# Mutating a nanobody against a DUF2849 protein

The target was a DUF2849 domain-containing protein from Hyphomicrobiales.

Target sequence: MKVITANRLLDGEAVWLGANVTWVERLAFAEVYEGKEAVADALTVARQAEADQKIVGAYDMDVTVEDGVIAAKRLRERIRAAGPTTHPQLGKQSGLASA

Starting nanobody, numbered sequentially along the chain: QVQLVESGGGSAQPGGSLRLSCAVSGSFENIQAIGWFRQAPGKQRELVARISIKYGKTNYADSVKGRFTISRDNGWNTVYLQSNSLKPEDSAVYYCNVVKYYPETRRVEFYWGQGTQVTVSS

The two are predicted to dock like this:
Amino acid sequence: MKVITANRLLDGEAVWLGANVTWVERLAFAEVYEGKEAVADALTVARQAEADQKIVGAYDMDVTVEDGVIAAKRLRERIRAAGPTTHPQLGKQSGLASA
Amino acid sequence: QVQLVESGGGSAQPGGSLRLSCAVSGSFENIQAIGWFRQAPGKQRELVARISIKYGKTNYADSVKGRFTISRDNGWNTVYLQSNSLKPEDSAVYYCNVVKYYPETRRVEFYWGQGTQVTVSS
């Protein structure tokens, strides 16, 4: 299973392709694609968004979906999804208590 | 690694014109887009105009559409902003901007010039 991710061109934030050609700031709201054709079609949508200067550097990334929860398979993608945002109260690391 | 030098700012009367220039030098590797942002006192920096290197497509803020035109020379050594029908609300520091994207690290970097002041009399 895959989701599509990119960086928003305006501010460089990590984003994921959501429903109705939206770019969401949280992995949890991403659209999940299964199969080569679905991923290829989603990448075509993302290339148009890049041409329209909404995002840059779109690619597919591996995820698992367990109990409706989307999780990145690779560590670098989990770190990226937890990274800083321009909305600290909604930030990708929001709700994590540091000891 | 990229140097950006703006010029062409100054004072104008309402309805006047200014042509801003951005000299781009250094490493052109990974440049995605070159453009202009502006910042008025007490406001956030906002996009004015941008042109994609890969696609050649332009993008404008709604507030400047039909009045401002972004262009470039063939080598991308200079990017221009032709600013026509200037209004007092166009007064700001104008910054040239380069956006780079690094696929190996999935990182976006922003490069800024020092800015050039545009002042439109009221």

All structures and binding effects described here were predicted by computation, not measured.

## 1. Asn59Gln

The predicted interaction between the target and the Asn59Gln variant was essentially unaffected. In the binder's CDR2, Asn59 only grazed target Gln53, whereas the longer glutamine rested against it. That extra contact apparently added little, and the starting design remained the incumbent.

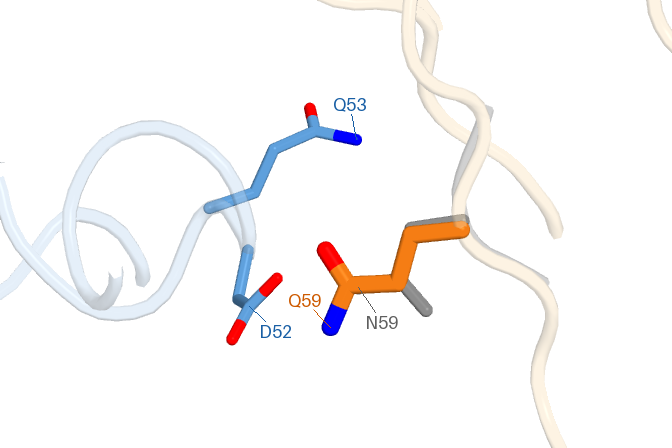
Asn59Gln near target Asp52 and Gln53, with the old side chain gray, the new one orange and target residues blue. Only one of the repeated predictions is pictured each time, with dashes for its possible hydrogen bonds; the text counts only contacts that most of the models share.

## 2. Thr58His and Arg106Leu

Following Thr58His and Arg106Leu, the target was predicted to be bound about as well as by the incumbent. CDR2 position 58 hardly reached target Gln53 with either side chain. In CDR3, Arg106 lay against target Tyr59, close to the like-charged target Arg76. Leucine kept the Tyr59 contact and removed that charge, but the pair brought no net gain and was dropped.

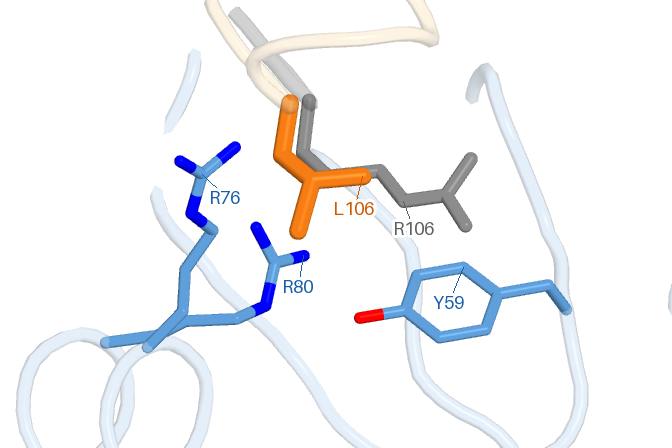
Arg106Leu with target Tyr59, Arg76 and Arg80.

## 3. Tyr55Ile and Phe110Leu

Predicted affinity for the Tyr55Ile and Phe110Leu variant went down. Tyr55 in CDR2 had covered Glu50 and Ala51 on a target helix, while Phe110 in CDR3 had met target Leu10 and Asp11. The variant could not be placed reliably, so its contacts were unknown. Losing broad aromatic surfaces may have mattered, but neither mutation could be singled out, and both were discarded.

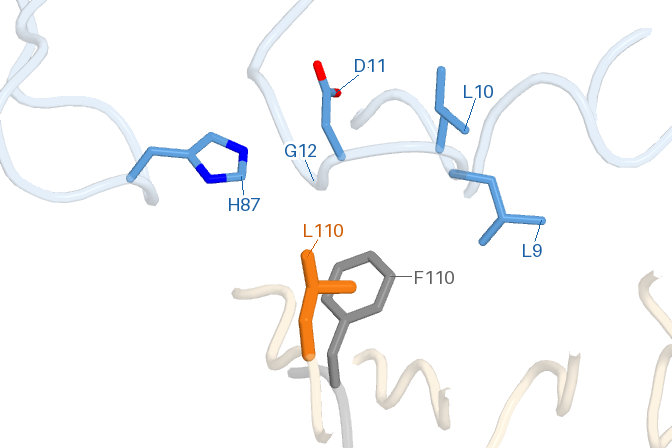
Phe110Leu with target Leu9, Leu10, Asp11, Gly12 and His87.

## 4. Thr58Val and Tyr101Phe

According to the prediction, the Thr58Val and Tyr101Phe variant bound much like the incumbent. Val58 stayed at the fringe of target Gln53. In CDR3, Phe101 lay on target Val56 and Gly57 as tyrosine had, suggesting that the ring sufficed at this stage. The binder shifted, bringing its framework Trp112 against target Gln93. Neither mutation was retained.

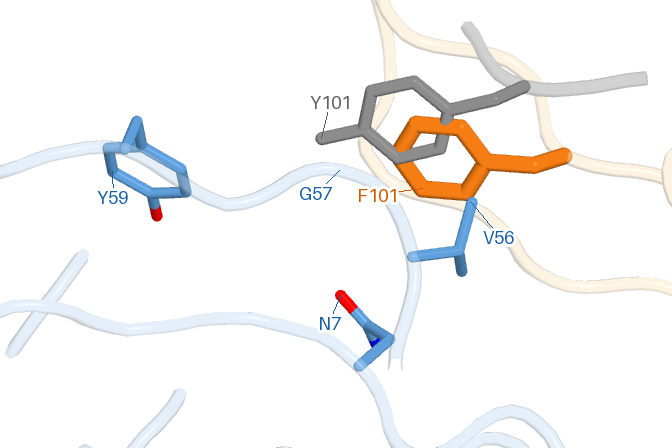
Tyr101Phe with target Asn7, Val56, Gly57 and Tyr59.

## 5. Ala33Leu

The modelled interaction between the target and the Ala33Leu variant benefited greatly. Ala33 in CDR1 had scarcely reached target Gln53, but leucine nestled against both Gln53 and Leu9, plausibly filling a gap with nonpolar surface.

The binder also repositioned. Its Arg50 gained a backbone hydrogen bond to target Gln53, Tyr55 a hydrogen bond to target Glu50, and Arg106 a salt bridge with target Glu77. Meanwhile, binder Arg50 and Val99 lost their packing against target Leu9, and Phe110 left target Leu10. This variant became the incumbent.

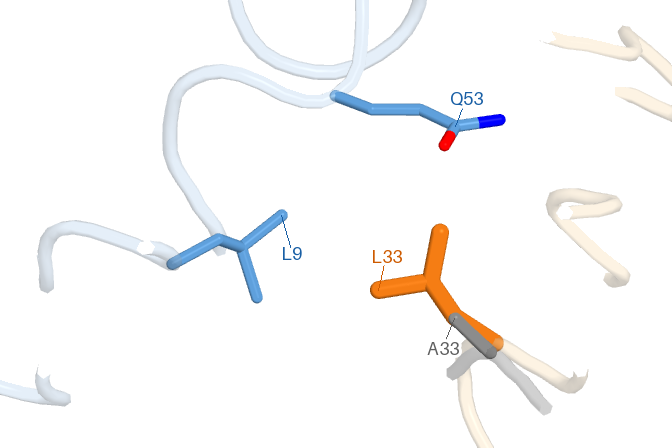
Ala33Leu with target Leu9 and Gln53.

## 6. Ser52His

Following Ser52His, the target was predicted to be bound far worse than by the incumbent. Ser52 in CDR2 now only brushed target Gln53, and the histidine variant yielded no trustworthy binding arrangement. A lightly contacting residue can still occupy a tight space, and the ring may have crowded its neighbours. Serine stayed.

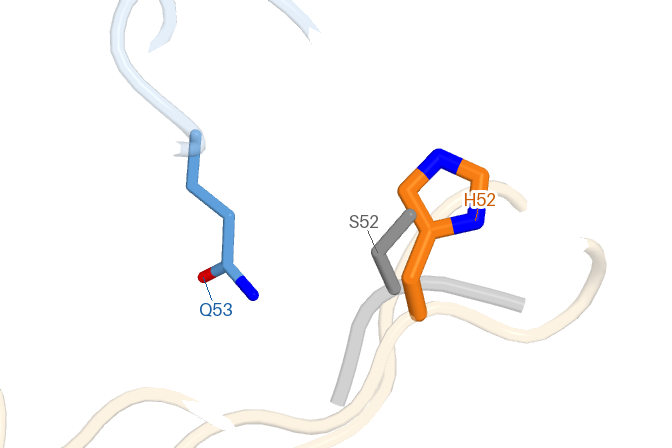
Ser52His near target Gln53, with the variant superposed on the earlier design's pose.

## 7. Ser52Thr and Tyr101Trp

Predicted affinity for the Ser52Thr and Tyr101Trp variant fell sharply. Both mutations added bulk, one beside target Gln53 and the other where tyrosine lay on target Val56 and Gly57. No dependable pose emerged. Crowding at binder position 52 would fit the previous variant, but tryptophan could equally have been responsible. Both were rejected.

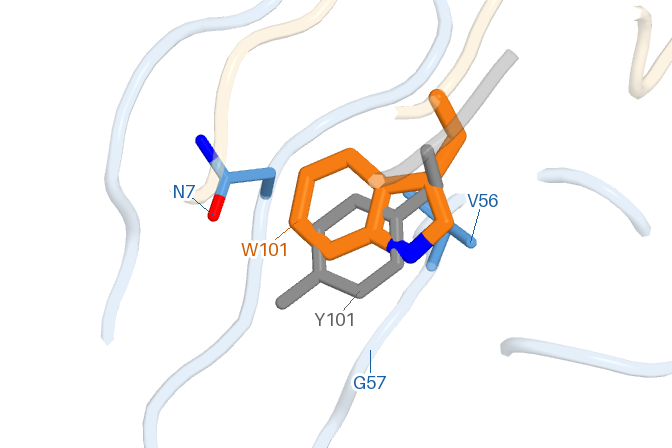
Tyr101Trp with target Asn7, Val56 and Gly57.

## 8. Glu29Asp and Arg106Tyr

According to the prediction, the Glu29Asp and Arg106Tyr variant bound better than the incumbent. CDR1 position 29 made no lasting target contact with either residue. Tyr106 kept arginine's backbone hydrogen bond to target Asn7, its hydrogen bond to Tyr59, and its packing against Tyr59 and Arg76. It gave up the salt bridge with target Glu77, but hydrogen-bonded to Arg76 and reached Arg80. A neutral aromatic ring plausibly suited these target arginines better than another positive charge.

As the pose adjusted, binder Tyr101 gained a hydrogen bond to target Asn7 and Pro103 a backbone hydrogen bond to target Arg76, while Phe110 left target Asp11. The contacts pointed to Tyr106, although it was not tested alone. Both mutations were carried forward.

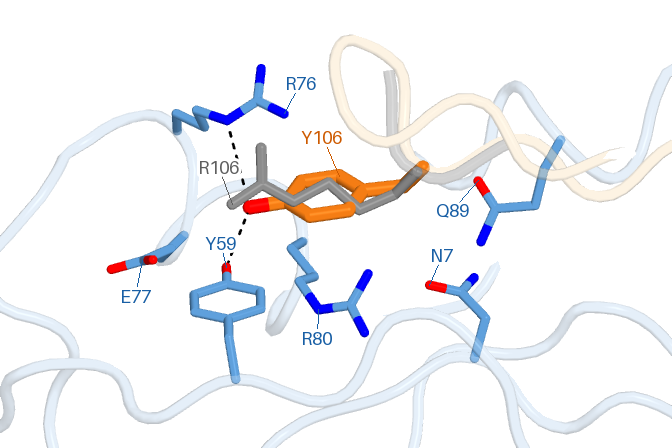
Arg106Tyr with target Asn7, Tyr59, Arg76, Glu77, Arg80 and Gln89, with the old binder superposed on the new pose.

## 9. Ile53Val

The computed interaction between the target and the Ile53Val variant was largely unchanged. Neither side chain at this CDR2 position consistently touched the target, so trimming a methyl group probably cost little. Binder Gln32 picked up contact with target Val56, but the incumbent stood.

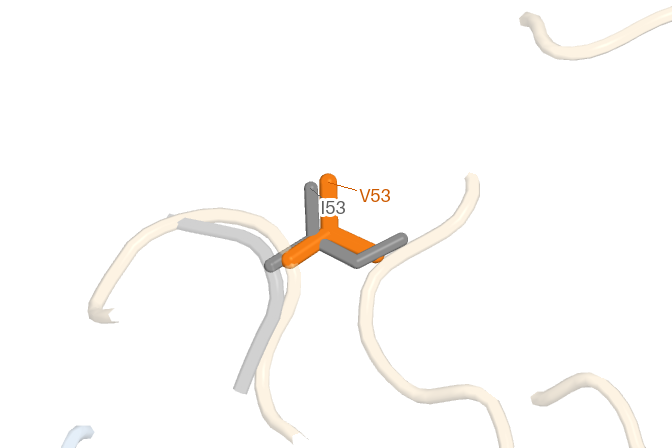
Ile53Val, with no target residue near enough to be drawn.

## 10. Phe28Arg, Thr58Val and Arg107Lys

Following Phe28Arg, Thr58Val and Arg107Lys, the target was predicted to be bound better than by the incumbent. CDR1 position 28 had no persistent target contact before or after, and position 58 still only skimmed target Gln53. CDR3 position 107 traded a faint contact with target Gln89 for one with Thr86. These contacts did not explain the gain, and no single mutation could be credited. All three entered the new incumbent.

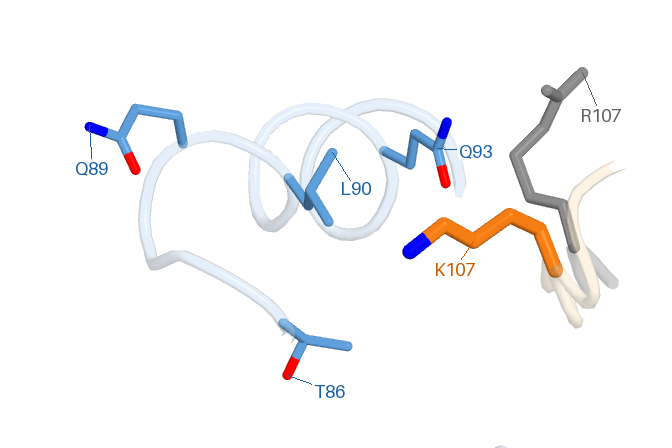
Arg107Lys with target Thr86, Gln89, Leu90 and Gln93.

## 11. Arg50Gly and Ile51Val

Predicted affinity for the Arg50Gly and Ile51Val variant dropped steeply. Arg50 in CDR2 had both packed against and hydrogen-bonded to target Gln53; glycine kept only the backbone hydrogen bond. Position 51 remained marginal to Gln53.

The binder moved, breaking Lys57's backbone hydrogen bond to target Gln53 and Tyr101's contacts with target Asn7. New contacts from binder Gln32, Phe37 and Val99 to target Glu50, Leu9 and Val56, respectively, did not compensate. Losing the arginine side chain was the likelier cause, though it was not isolated. Neither mutation was kept.

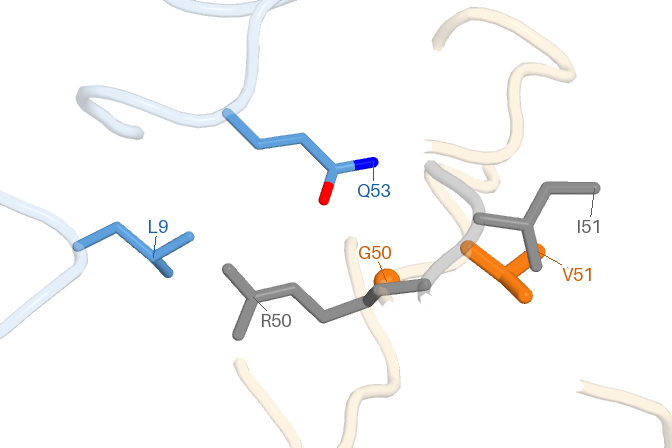
Arg50Gly and Ile51Val with target Leu9 and Gln53.

## 12. Tyr101Val

According to the prediction, the Tyr101Val variant bound far worse than the incumbent. Tyr101 had spanned target Asn7, Val56 and Gly57 and hydrogen-bonded to Asn7, whereas valine reached only Gly57.

In the altered pose, binder Pro103 and Glu104 lost backbone hydrogen bonds to target Arg76, and Tyr106 lost its backbone bond to target Asn7. New packing around target Val56 and Leu9 did not offset this. The ring therefore seemed to hold much of CDR3 in position, and tyrosine stayed.

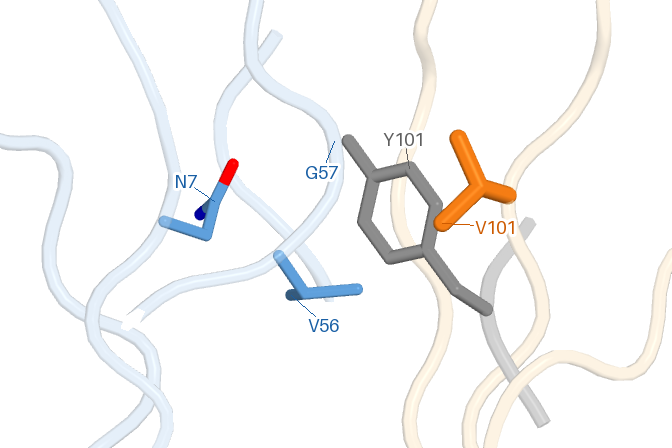
Tyr101Val with target Asn7, Val56 and Gly57.

## 13. Leu33Tyr, Tyr106Arg and Tyr111Lys

The predicted interaction between the target and the Leu33Tyr, Tyr106Arg and Tyr111Lys variant suffered badly. Tyr33 kept leucine's contacts, reached target Val56 and hydrogen-bonded to the backbone of target Glu50. Arg106, however, held only target Tyr59, losing Asn7, Arg76 and Arg80. CDR3 position 111 had no stable target contact either way.

The binder shifted, costing Tyr55 its hydrogen bond to target Glu50 and Tyr101 its hold on target Asn7. The bulkier Tyr33 may have displaced the binder despite its added contacts, but the mutations could not be separated. All were discarded.

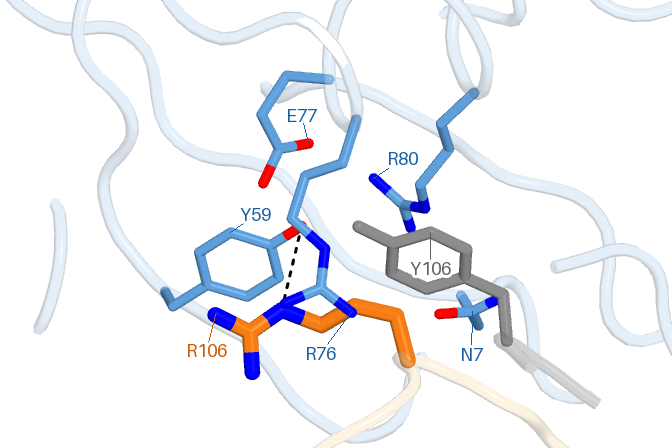
Tyr106Arg with target Asn7, Tyr59, Arg76, Glu77 and Arg80.

## 14. Lys57Arg

Following Lys57Arg, the target was predicted to be bound worse than by the incumbent. Arginine preserved this CDR2 residue's salt bridge with target Asp52 and backbone hydrogen bond to Gln53, and added contact with Ala51. The pose shifted, perhaps to accommodate the larger charged group, but the contacts offered no clear reason for the decline. Lysine was retained.

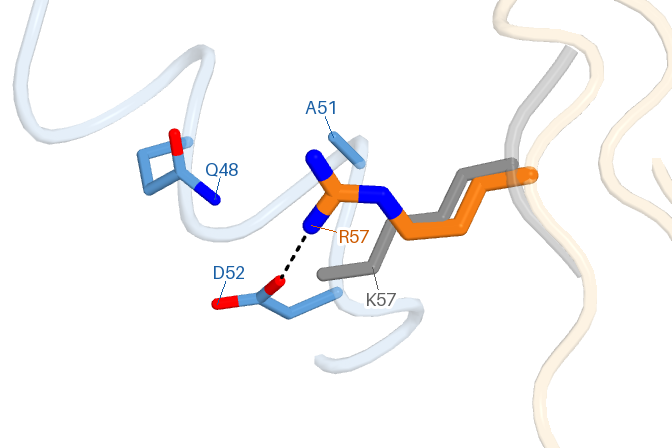
Lys57Arg with target Gln48, Ala51 and Asp52.

## 15. Tyr106Arg and Phe110Met

Predicted affinity for the Tyr106Arg and Phe110Met variant went down. Position 110 was by now peripheral, with either residue just grazing target Leu9. Arg106 kept contacts with target Asn7, Tyr59 and Arg80 and formed a salt bridge with Glu77, but exchanged tyrosine's bonding and packing with Arg76 for a like-charge encounter.

Binder Tyr101 and Pro103 also lost their hydrogen bonds to target Asn7 and Arg76, respectively. This roughly mirrored variant 8, supporting the inference that tyrosine suited position 106 better. The incumbent stood.

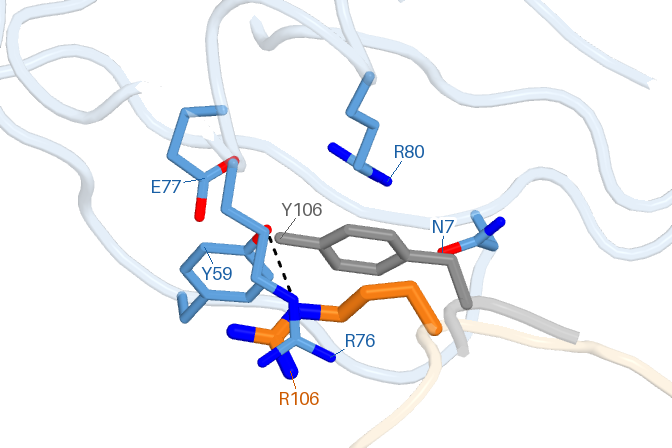
Tyr106Arg with target Asn7, Tyr59, Arg76, Glu77 and Arg80.

## 16. Lys57Arg, Tyr101Phe and Tyr106Ile

According to the prediction, the Lys57Arg, Tyr101Phe and Tyr106Ile variant bound worse than the incumbent. Arg57 behaved as in variant 14. Phe101 still covered target Val56 and Gly57 but lost Asn7, a contact that tyrosine had not yet made at variant 4. Ile106 lay against target Tyr59, Arg76 and Arg80 without any of tyrosine's hydrogen bonds.

The pose changed, and binder Pro103 lost its bond to target Arg76, while Gln32 and Phe110 gained packing. The missing hydrogen bonds may have contributed, but Lys57Arg had been unfavorable on its own. None of the three was adopted.

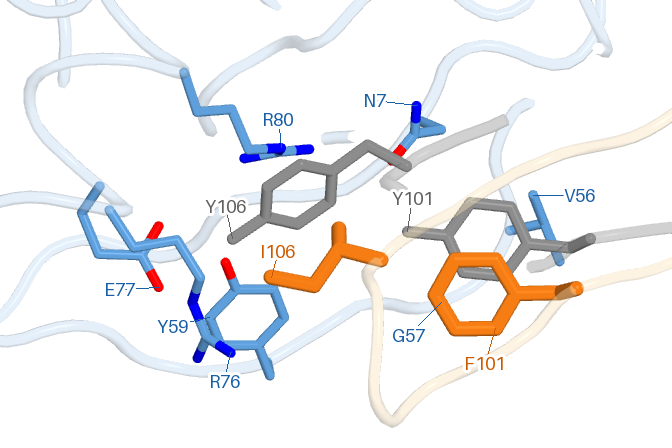
Tyr106Ile and Tyr101Phe with target Asn7, Val56, Gly57, Tyr59, Arg76, Glu77 and Arg80.

## The best design and what the target favors

Variant 10 was the best overall, with a confidently modelled interface and far better predicted binding than the start. It carried Phe28Arg, Glu29Asp, Ala33Leu, Thr58Val, Arg106Tyr and Arg107Lys.

Final sequence: QVQLVESGGGSAQPGGSLRLSCAVSGSRDNIQLIGWFRQAPGKQRELVARISIKYGKVNYADSVKGRFTISRDNGWNTVYLQSNSLKPEDSAVYYCNVVKYYPETYKVEFYWGQGTQVTVSS

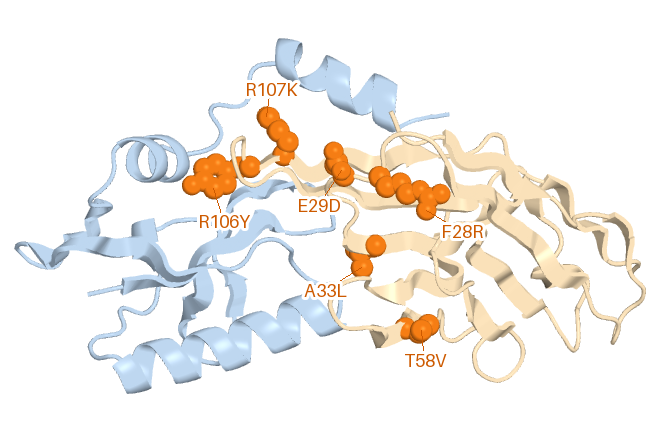
The whole final complex, with the target pale blue, the binder pale orange and side chains that differ from the start as orange spheres.

Around target Leu9 and Gln53, the predictions favored a medium-sized hydrophobic residue at binder position 33, where leucine gave the only gain traceable to one mutation. Nearby, they favored a long, hydrogen-bonding Arg50 and a small Ser52. Along the target helix bearing Glu50, Ala51 and Asp52, the best design used Lys54 and Lys57 for salt bridges and Tyr55 for packing and hydrogen bonding.

In CDR3, the predictions favored aromatic side chains that can also hydrogen-bond: Tyr101 across target Asn7, Val56 and Gly57, and Tyr106 against target Tyr59, Arg76 and Arg80. Backbone bonds from binder Pro103 and Glu104 to target Arg76, and nonpolar contacts from Val99 and Val108, supported them.

The predictions argued against bulk at binder position 52, a small side chain at 101 and arginine at 57. Less directly, because other mutations came with them, they also disfavored removing the Arg50 side chain and placing a positive charge at 106, beside the target's arginines.